# Side-chain edits in a minibinder against a restriction modification specificity protein

The target was a type I restriction modification DNA specificity domain-containing protein from Archangiaceae.

Target sequence: MNSSRWPVHPLGSLVETLFVGLPVSRYQPKEREPFIEEPVLSVGDIEAGRLVSRQELKSVPLRPERLDRFRTKVDDLLVACRGTLLKAARVPKETASLLASSNLIVVRSSDQIHPAILLALLRGPEWQERLHLRSRSSTGLMQLTAKDLEDLPVPVPPMPVQMELVALMEAEAEHFQSAIQAAELRRSLTQRLVLDVLSPSSGHEVTYAGEHD

Starting minibinder: MIDPLNMLLDIMRATDSPEVFEALARLLKKLIKYAIEEMDESEEDNTEERRQIAEIQRQLAELEEAAAAR

Predicted complex (target, then binder):
Amino acid sequence: MNSSRWPVHPLGSLVETLFVGLPVSRYQPKEREPFIEEPVLSVGDIEAGRLVSRQELKSVPLRPERLDRFRTKVDDLLVACRGTLLKAARVPKETASLLASSNLIVVRSSDQIHPAILLALLRGPEWQERLHLRSRSSTGLMQLTAKDLEDLPVPVPPMPVQMELVALMEAEAEHFQSAIQAAELRRSLTQRLVLDVLSPSSGHEVTYAGEHD
Amino acid sequence: MIDPLNMLLDIMRATDSPEVFEALARLLKKLIKYAIEEMDESEEDNTEERRQIAEIQRQLAELEEAAAAR
Repeated sequence: MNSSRWPVHPLGSLVETLFVGLPVSRYQPKEREPFIEEPVLSVGDIEAGRLVSRQELKSVPLRPERLDRFRTKVDDLLVACRGTLLKAARVPKETASLLASSNLIVVRSSDQIHPAILLALLRGPEWQERLHLRSRSSTGLMQLTAKDLEDLPVPVPPMPVQMELVALMEAEAEHFQSAIQAAELRRSLTQRLVLDVLSPSSGHEVTYAGEHD
Repeated sequence: MIDPLNMLLDIMRATDSPEVFEALARLLKKLIKYAIEEMDESEEDNTEERRQIAEIQRQLAELEEAAAAR
């Protein structure tokens, strides 16, 4: 039916790299060993397709050797590989270079596909269903491998179409947030107005109805 | 694909955001361009589809003109 359908490629052909994050337990320092303290991004840091702010991250002590291969870059996708629901987020500039934990798979796309489009697909119902079917286990908990992600079908429109889709998603997200903020402010101002009408405006003592000198 | 193009027009009529409006207009123009290119390369009869795209282009021009007048 869709004559405008785009060519489909496996995700594995569209990535520069795809790797499982740092196994934190294997990097915990022993007594009196040298260590550094850094945040490690985890499944719990992903909410509604976004990472929590850097200020909400707690650092853990880690042995410092050979950590760099687990570091994220701007626009990497973090995909939860264990847990009850598929969570994903795109790495913003403020948390770039932070380590990802082994509960996450890091997807670093090539320039063939914009990472915002991959995120939209990952959070969409079709990919969610496909990954749930592939991850079924006797324990009922989701466990995904890098291979499971590499096999996902990715429709790849021409880059000009990709960029307009990204621009649309960004414009809509910005507009949505502004509308939410405006609605919250209007409600807050109304609540304040009601209280101001009900009470004296400046520090006067309360005088109950019926009190006279 | 005509149905998504008409949906884009409907959203352009409904939005009160100039930034979303412009993003929708750019996306619609790009999709129309690629749809026409695909039809030009096809041996299939596309007469009705071309007519529908021409109507969409007319409606887009009307929406952009109305937006510029505000």

All structures and outcomes here were computed by a prediction model, and none was measured in an experiment.

## R26V

Binder R26, in helix 2, lay against target E164 and formed a salt bridge with it. Introducing R26V gave a large decline in predicted binding. The model could no longer place the binder with confidence, so there were no new contacts to read. Valine is short and uncharged, and losing the ion pair probably explains the result.

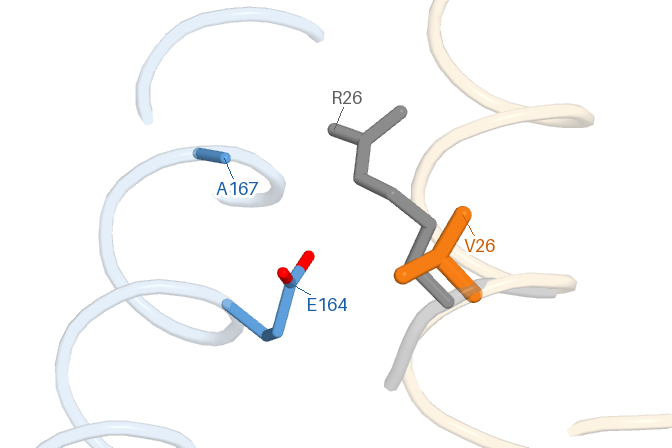
R26V near target E164 and A167, with the old side chain in gray, the new one in orange and target residues in blue. The close-ups each come from a single predicted structure, whose polar contacts are dashed; the description keeps to bonds found in a majority of the models.

## R26Y and Y34D

This variant replaced both the arginine paired with target E164 and binder Y34, which rested on target P158 and V161. When the edits were modeled, the complex was strongly destabilized, and no reliable arrangement emerged. Tyrosine cannot replace arginine's charge, and aspartate is a poor match for proline and valine, so either edit could have been responsible.

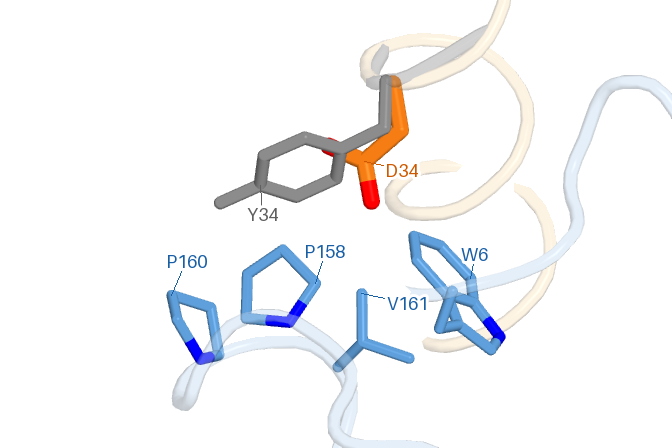
Y34D, with the variant overlaid on the earlier design's pose, beside target W6, P158, P160 and V161.

## V20T and F21K

Binder V20 sat against target A171 and E172, while its helix 2 neighbor F21 had no steady target contact. In silico, the variant's affinity declined relative to the running best, and its docking became uncertain. Threonine may have put a hydroxyl where a methyl fitted better, or lysine may have disturbed the binder's own packing.

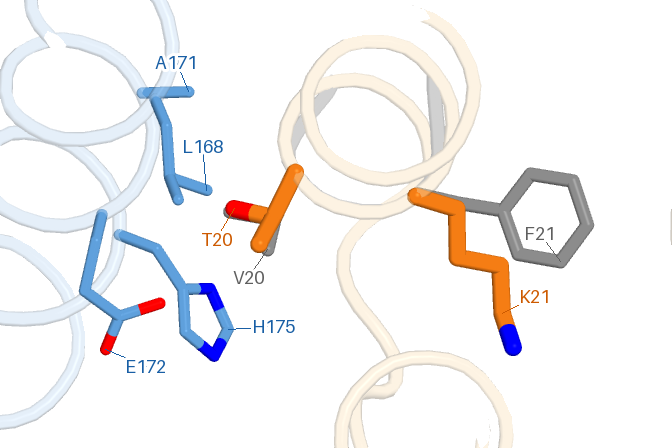
V20T and F21K with target L168, A171, E172 and H175.

## L24F and E38R

In helix 2, binder L24 touched target L168, and binder E38 had no consistent partner on the target. The sequence containing L24F and E38R was predicted to bind far more loosely, with no trustworthy placement. The ring might have crowded target L168, but its effect cannot be separated from that of the charge reversal.

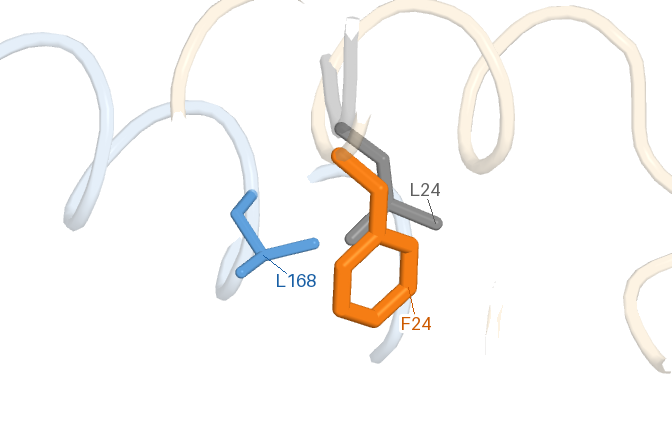
L24F beside target L168.

## Y34E

Here the binder tyrosine covering target P158 and V161 was changed alone. Introducing Y34E lowered predicted binding and left the binding mode unresolved. A carboxylate is costly to remove from water, and these nonpolar target residues probably offered nothing in return. The starting design remained the running best.

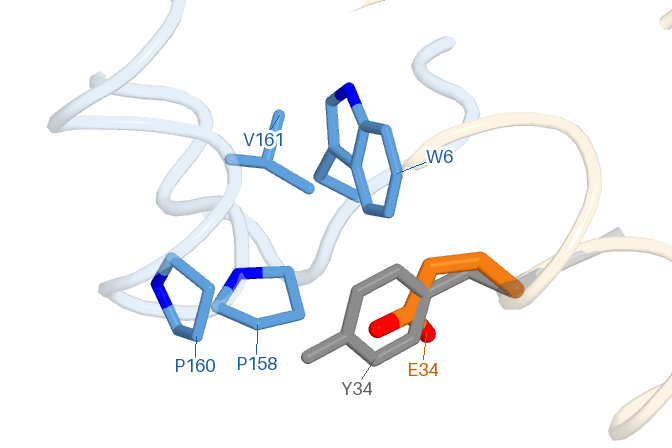
Y34E with target W6, P158, P160 and V161.

## K30V

Binder K30, in helix 2, contacted target P160 and E164, making a salt bridge with the latter. When K30V was modeled, the complex was greatly stabilized, and this variant became the running best.

Valine gave up the salt bridge but still touched both residues and added target V161. The likely explanation is that a compact hydrophobic side chain suited the proline and valine surface better than a flexible, charged one. With binder R26 already pairing with target E164, a second positive charge may have added little.

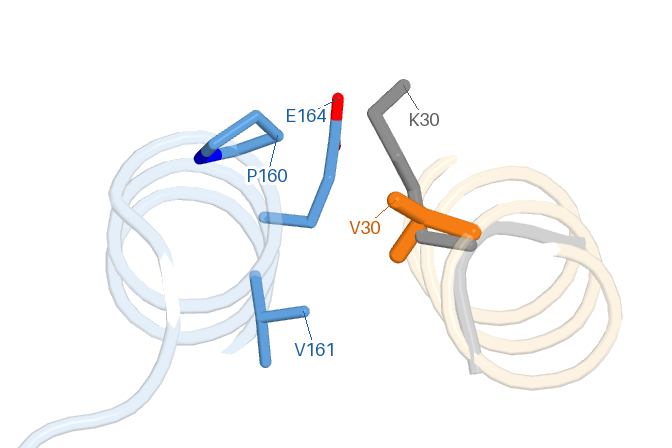
K30V with target P160, V161 and E164.

## D16I and R26N

Binder D16, in a loop, hydrogen-bonded to target H175, and binder R26 supplied the salt bridge to target E164. In silico, the double variant's affinity fell below that of the running best, which now carried V30. Binder I16 made no steady target contact, and N26 only grazed target E164. Two polar interactions disappeared together, so their shares of the loss are unknown.

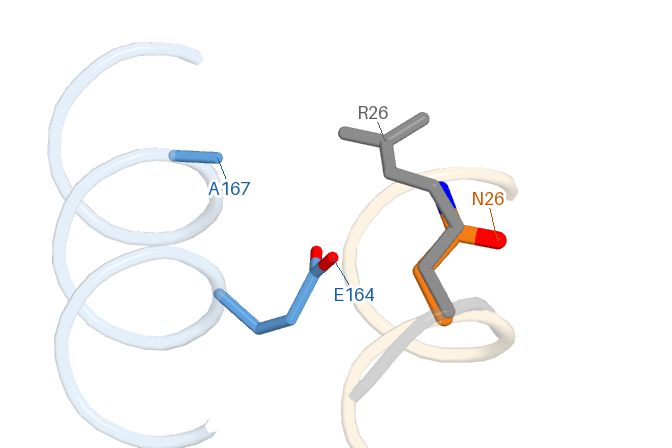
R26N near target E164 and A167.

## V30R

Binder V30 nestled against target P160, V161 and E164. The sequence containing V30R bound much more loosely in the prediction. Arginine reproduced the earlier lysine's pattern, touching target P160 and forming a salt bridge with E164 while missing V161. Both long, positive residues thus fared far worse than valine, which suggests that nonpolar fit mattered more here than charge pairing.

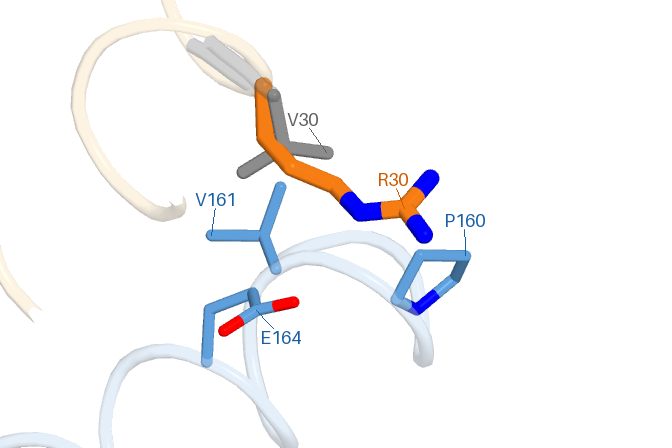
V30R with target P160, V161 and E164.

## L24Q

This edit exchanged the binder leucine touching target L168 for a polar residue of similar size. Introducing L24Q produced essentially no shift in predicted binding, and the edit was not kept. Glutamine still lay against target L168, so that contact apparently did not require a strictly hydrophobic side chain.

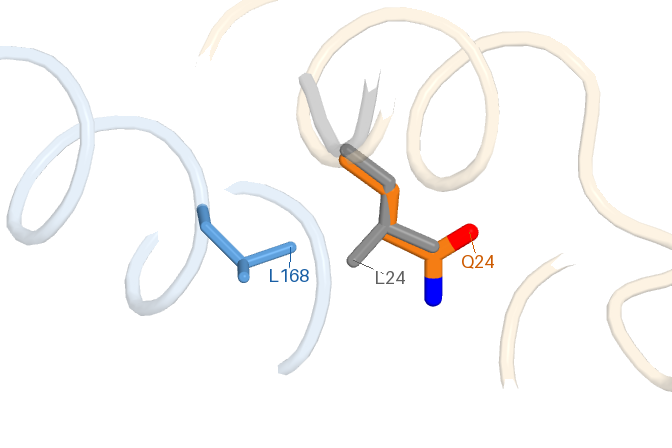
L24Q beside target L168.

## A23Y and A35W

Two helix 2 alanines became aromatics: binder A23, which sat against target L168, and binder A35, which had no regular target contact. When the pair was modeled, the complex was severely destabilized and lacked a dependable geometry. Tyrosine plausibly did not fit where alanine had let the helices approach closely, although the tryptophan could also have done harm.

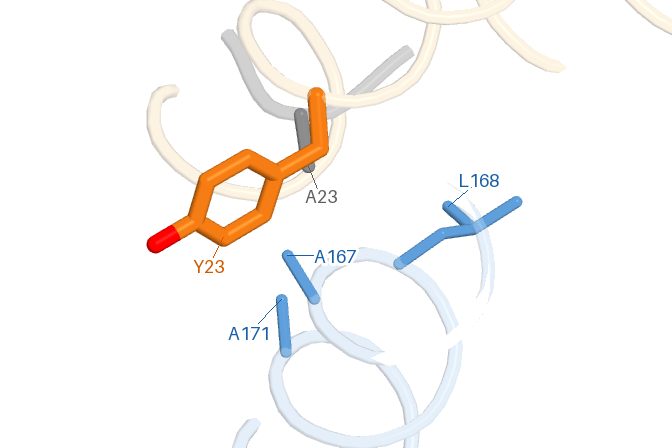
A23Y with target A167, L168 and A171.

## E19K and L24A

In helix 2, binder E19 only brushed target A171, while binder L24 leaned on target L168. In silico, this variant's affinity improved over the running best, and both edits were carried forward alongside V30.

Binder K19 formed a new salt bridge with target E174, and binder A24 kept only a faint contact with target L168. Swapping a negative charge for a positive one near a glutamate is an appealing explanation, but neither edit was tested alone, and the smaller residue at 24 may also have helped.

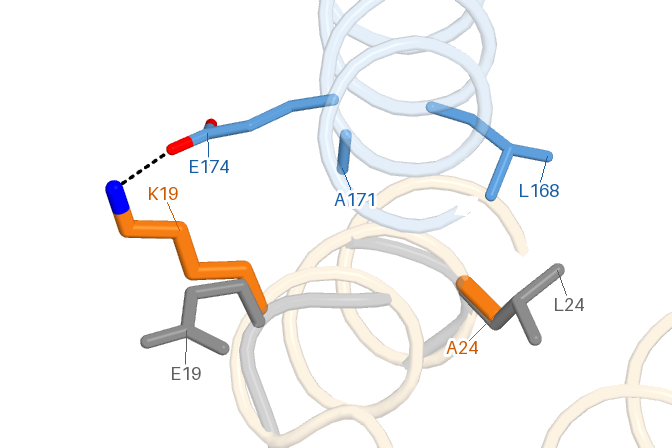
E19K and L24A with target L168, A171 and E174.

## Y34M

Binder Y34 still rested on target P158 and V161. The sequence containing Y34M was predicted to bind more loosely than the running best. Methionine kept both partners and also reached target W6, so the contacts alone do not explain the decline. Perhaps a broad, rigid ring covered this patch better than a flexible chain.

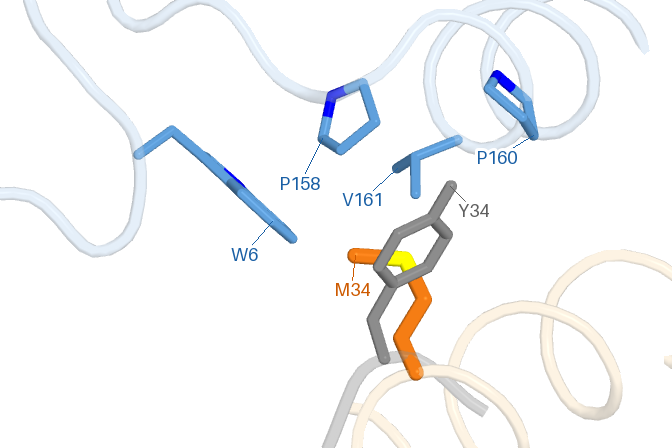
Y34M with target W6, P158, P160 and V161.

## Q57E

Binder Q57 lay in helix 3, without a steady target contact. Introducing Q57E left predicted binding about the same, and the running best was retained. The glutamate did not engage the target either, as is plausible for a position away from the interface. Elsewhere, binder M1 picked up a contact with target W6, to no evident benefit.

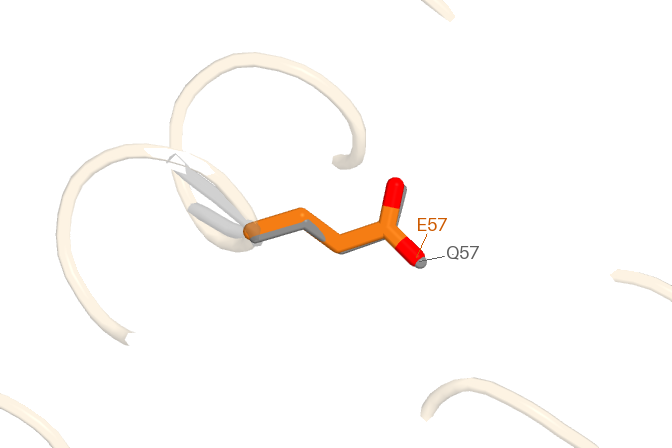
Q57E, with no target residue near enough to be drawn.

## M1Y and A24M

Binder M1, in the N-terminal loop, lay against target R5, and binder A24 scarcely reached target L168. When M1Y and A24M were modeled, the complex was destabilized. Tyrosine kept the contact with target R5, and methionine restored fuller packing against target L168. Those contacts give no clear reason for the loss, though added bulk at either site could have been unfavorable.

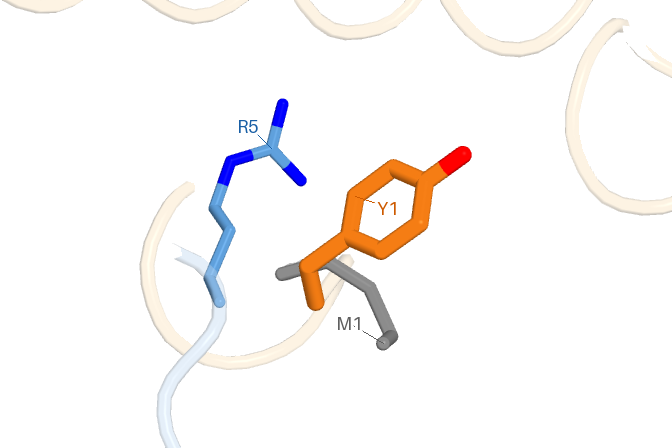
M1Y beside target R5.

## L31F and E38I

In helix 2, binder L31 fitted against target W6 and V161, while binder E38 now lightly touched target R5. In silico, the variant's affinity dropped far below that of the running best.

Binder F31 kept leucine's partners, I38 had no steady target contact, and V30 lost its contact with target P160. The larger ring may have nudged the helix out of position, although the edit at 38 cannot be excluded as the cause.

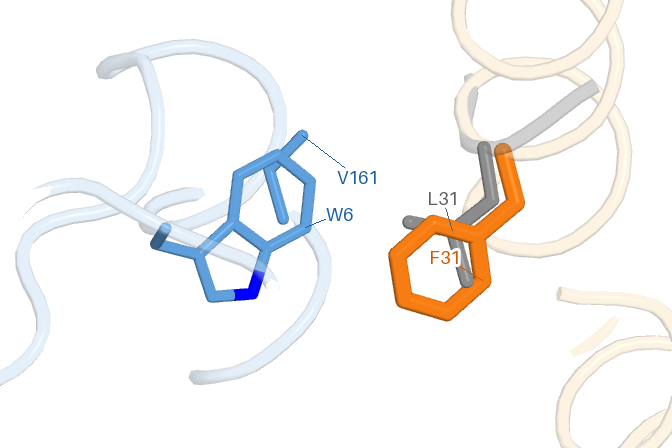
L31F with target W6 and V161.

## The best design and what the predictions favor

The overall best design carried E19K, L24A and K30V. Its predicted binding was far better than that of the start, and its interface was modeled with confidence.

Final sequence: MIDPLNMLLDIMRATDSPKVFEAAARLLKVLIKYAIEEMDESEEDNTEERRQIAEIQRQLAELEEAAAAR

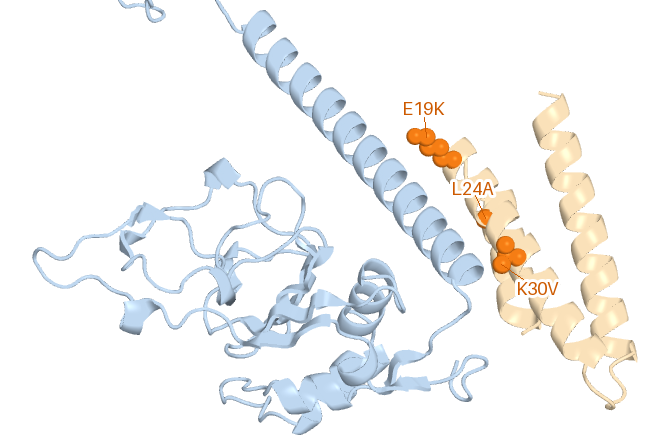
The whole final complex, with the target in pale blue, the binder in pale orange and side chains that differ from the start as orange spheres.

The predictions favor a binder that lays a largely nonpolar face of helix 2 along the target. Around target W6, P158, P160 and V161, that means a compact hydrophobic residue at binder position 30, leucine at 31 and tyrosine at 34. Single edits support the choices at 30 and 34, whereas the evidence at 31 came from a paired edit.

Farther along, binder L27 met target E164 and L165, binder A23 met target L168, and binder V20 met target A171 and E172. Position 27 was never varied, and the case for a small residue at 23 and a nonpolar one at 20 also rests on paired edits. Position 24 accepted leucine, glutamine or, alongside K19, alanine.

Around that face, the predictions favor well-placed polar partners, most clearly binder R26 for target E164 and probably binder K19 for target E174. The binder's loop residues D16 and S17 completed the interface at target H175, and its M1 touched target R5.

They argue against removing the arginine at 26, putting an acid or methionine at 34, or using a long, positive residue at 30, even one that makes a salt bridge. More tentatively, they also discourage aromatic bulk at 23, 24 and 31.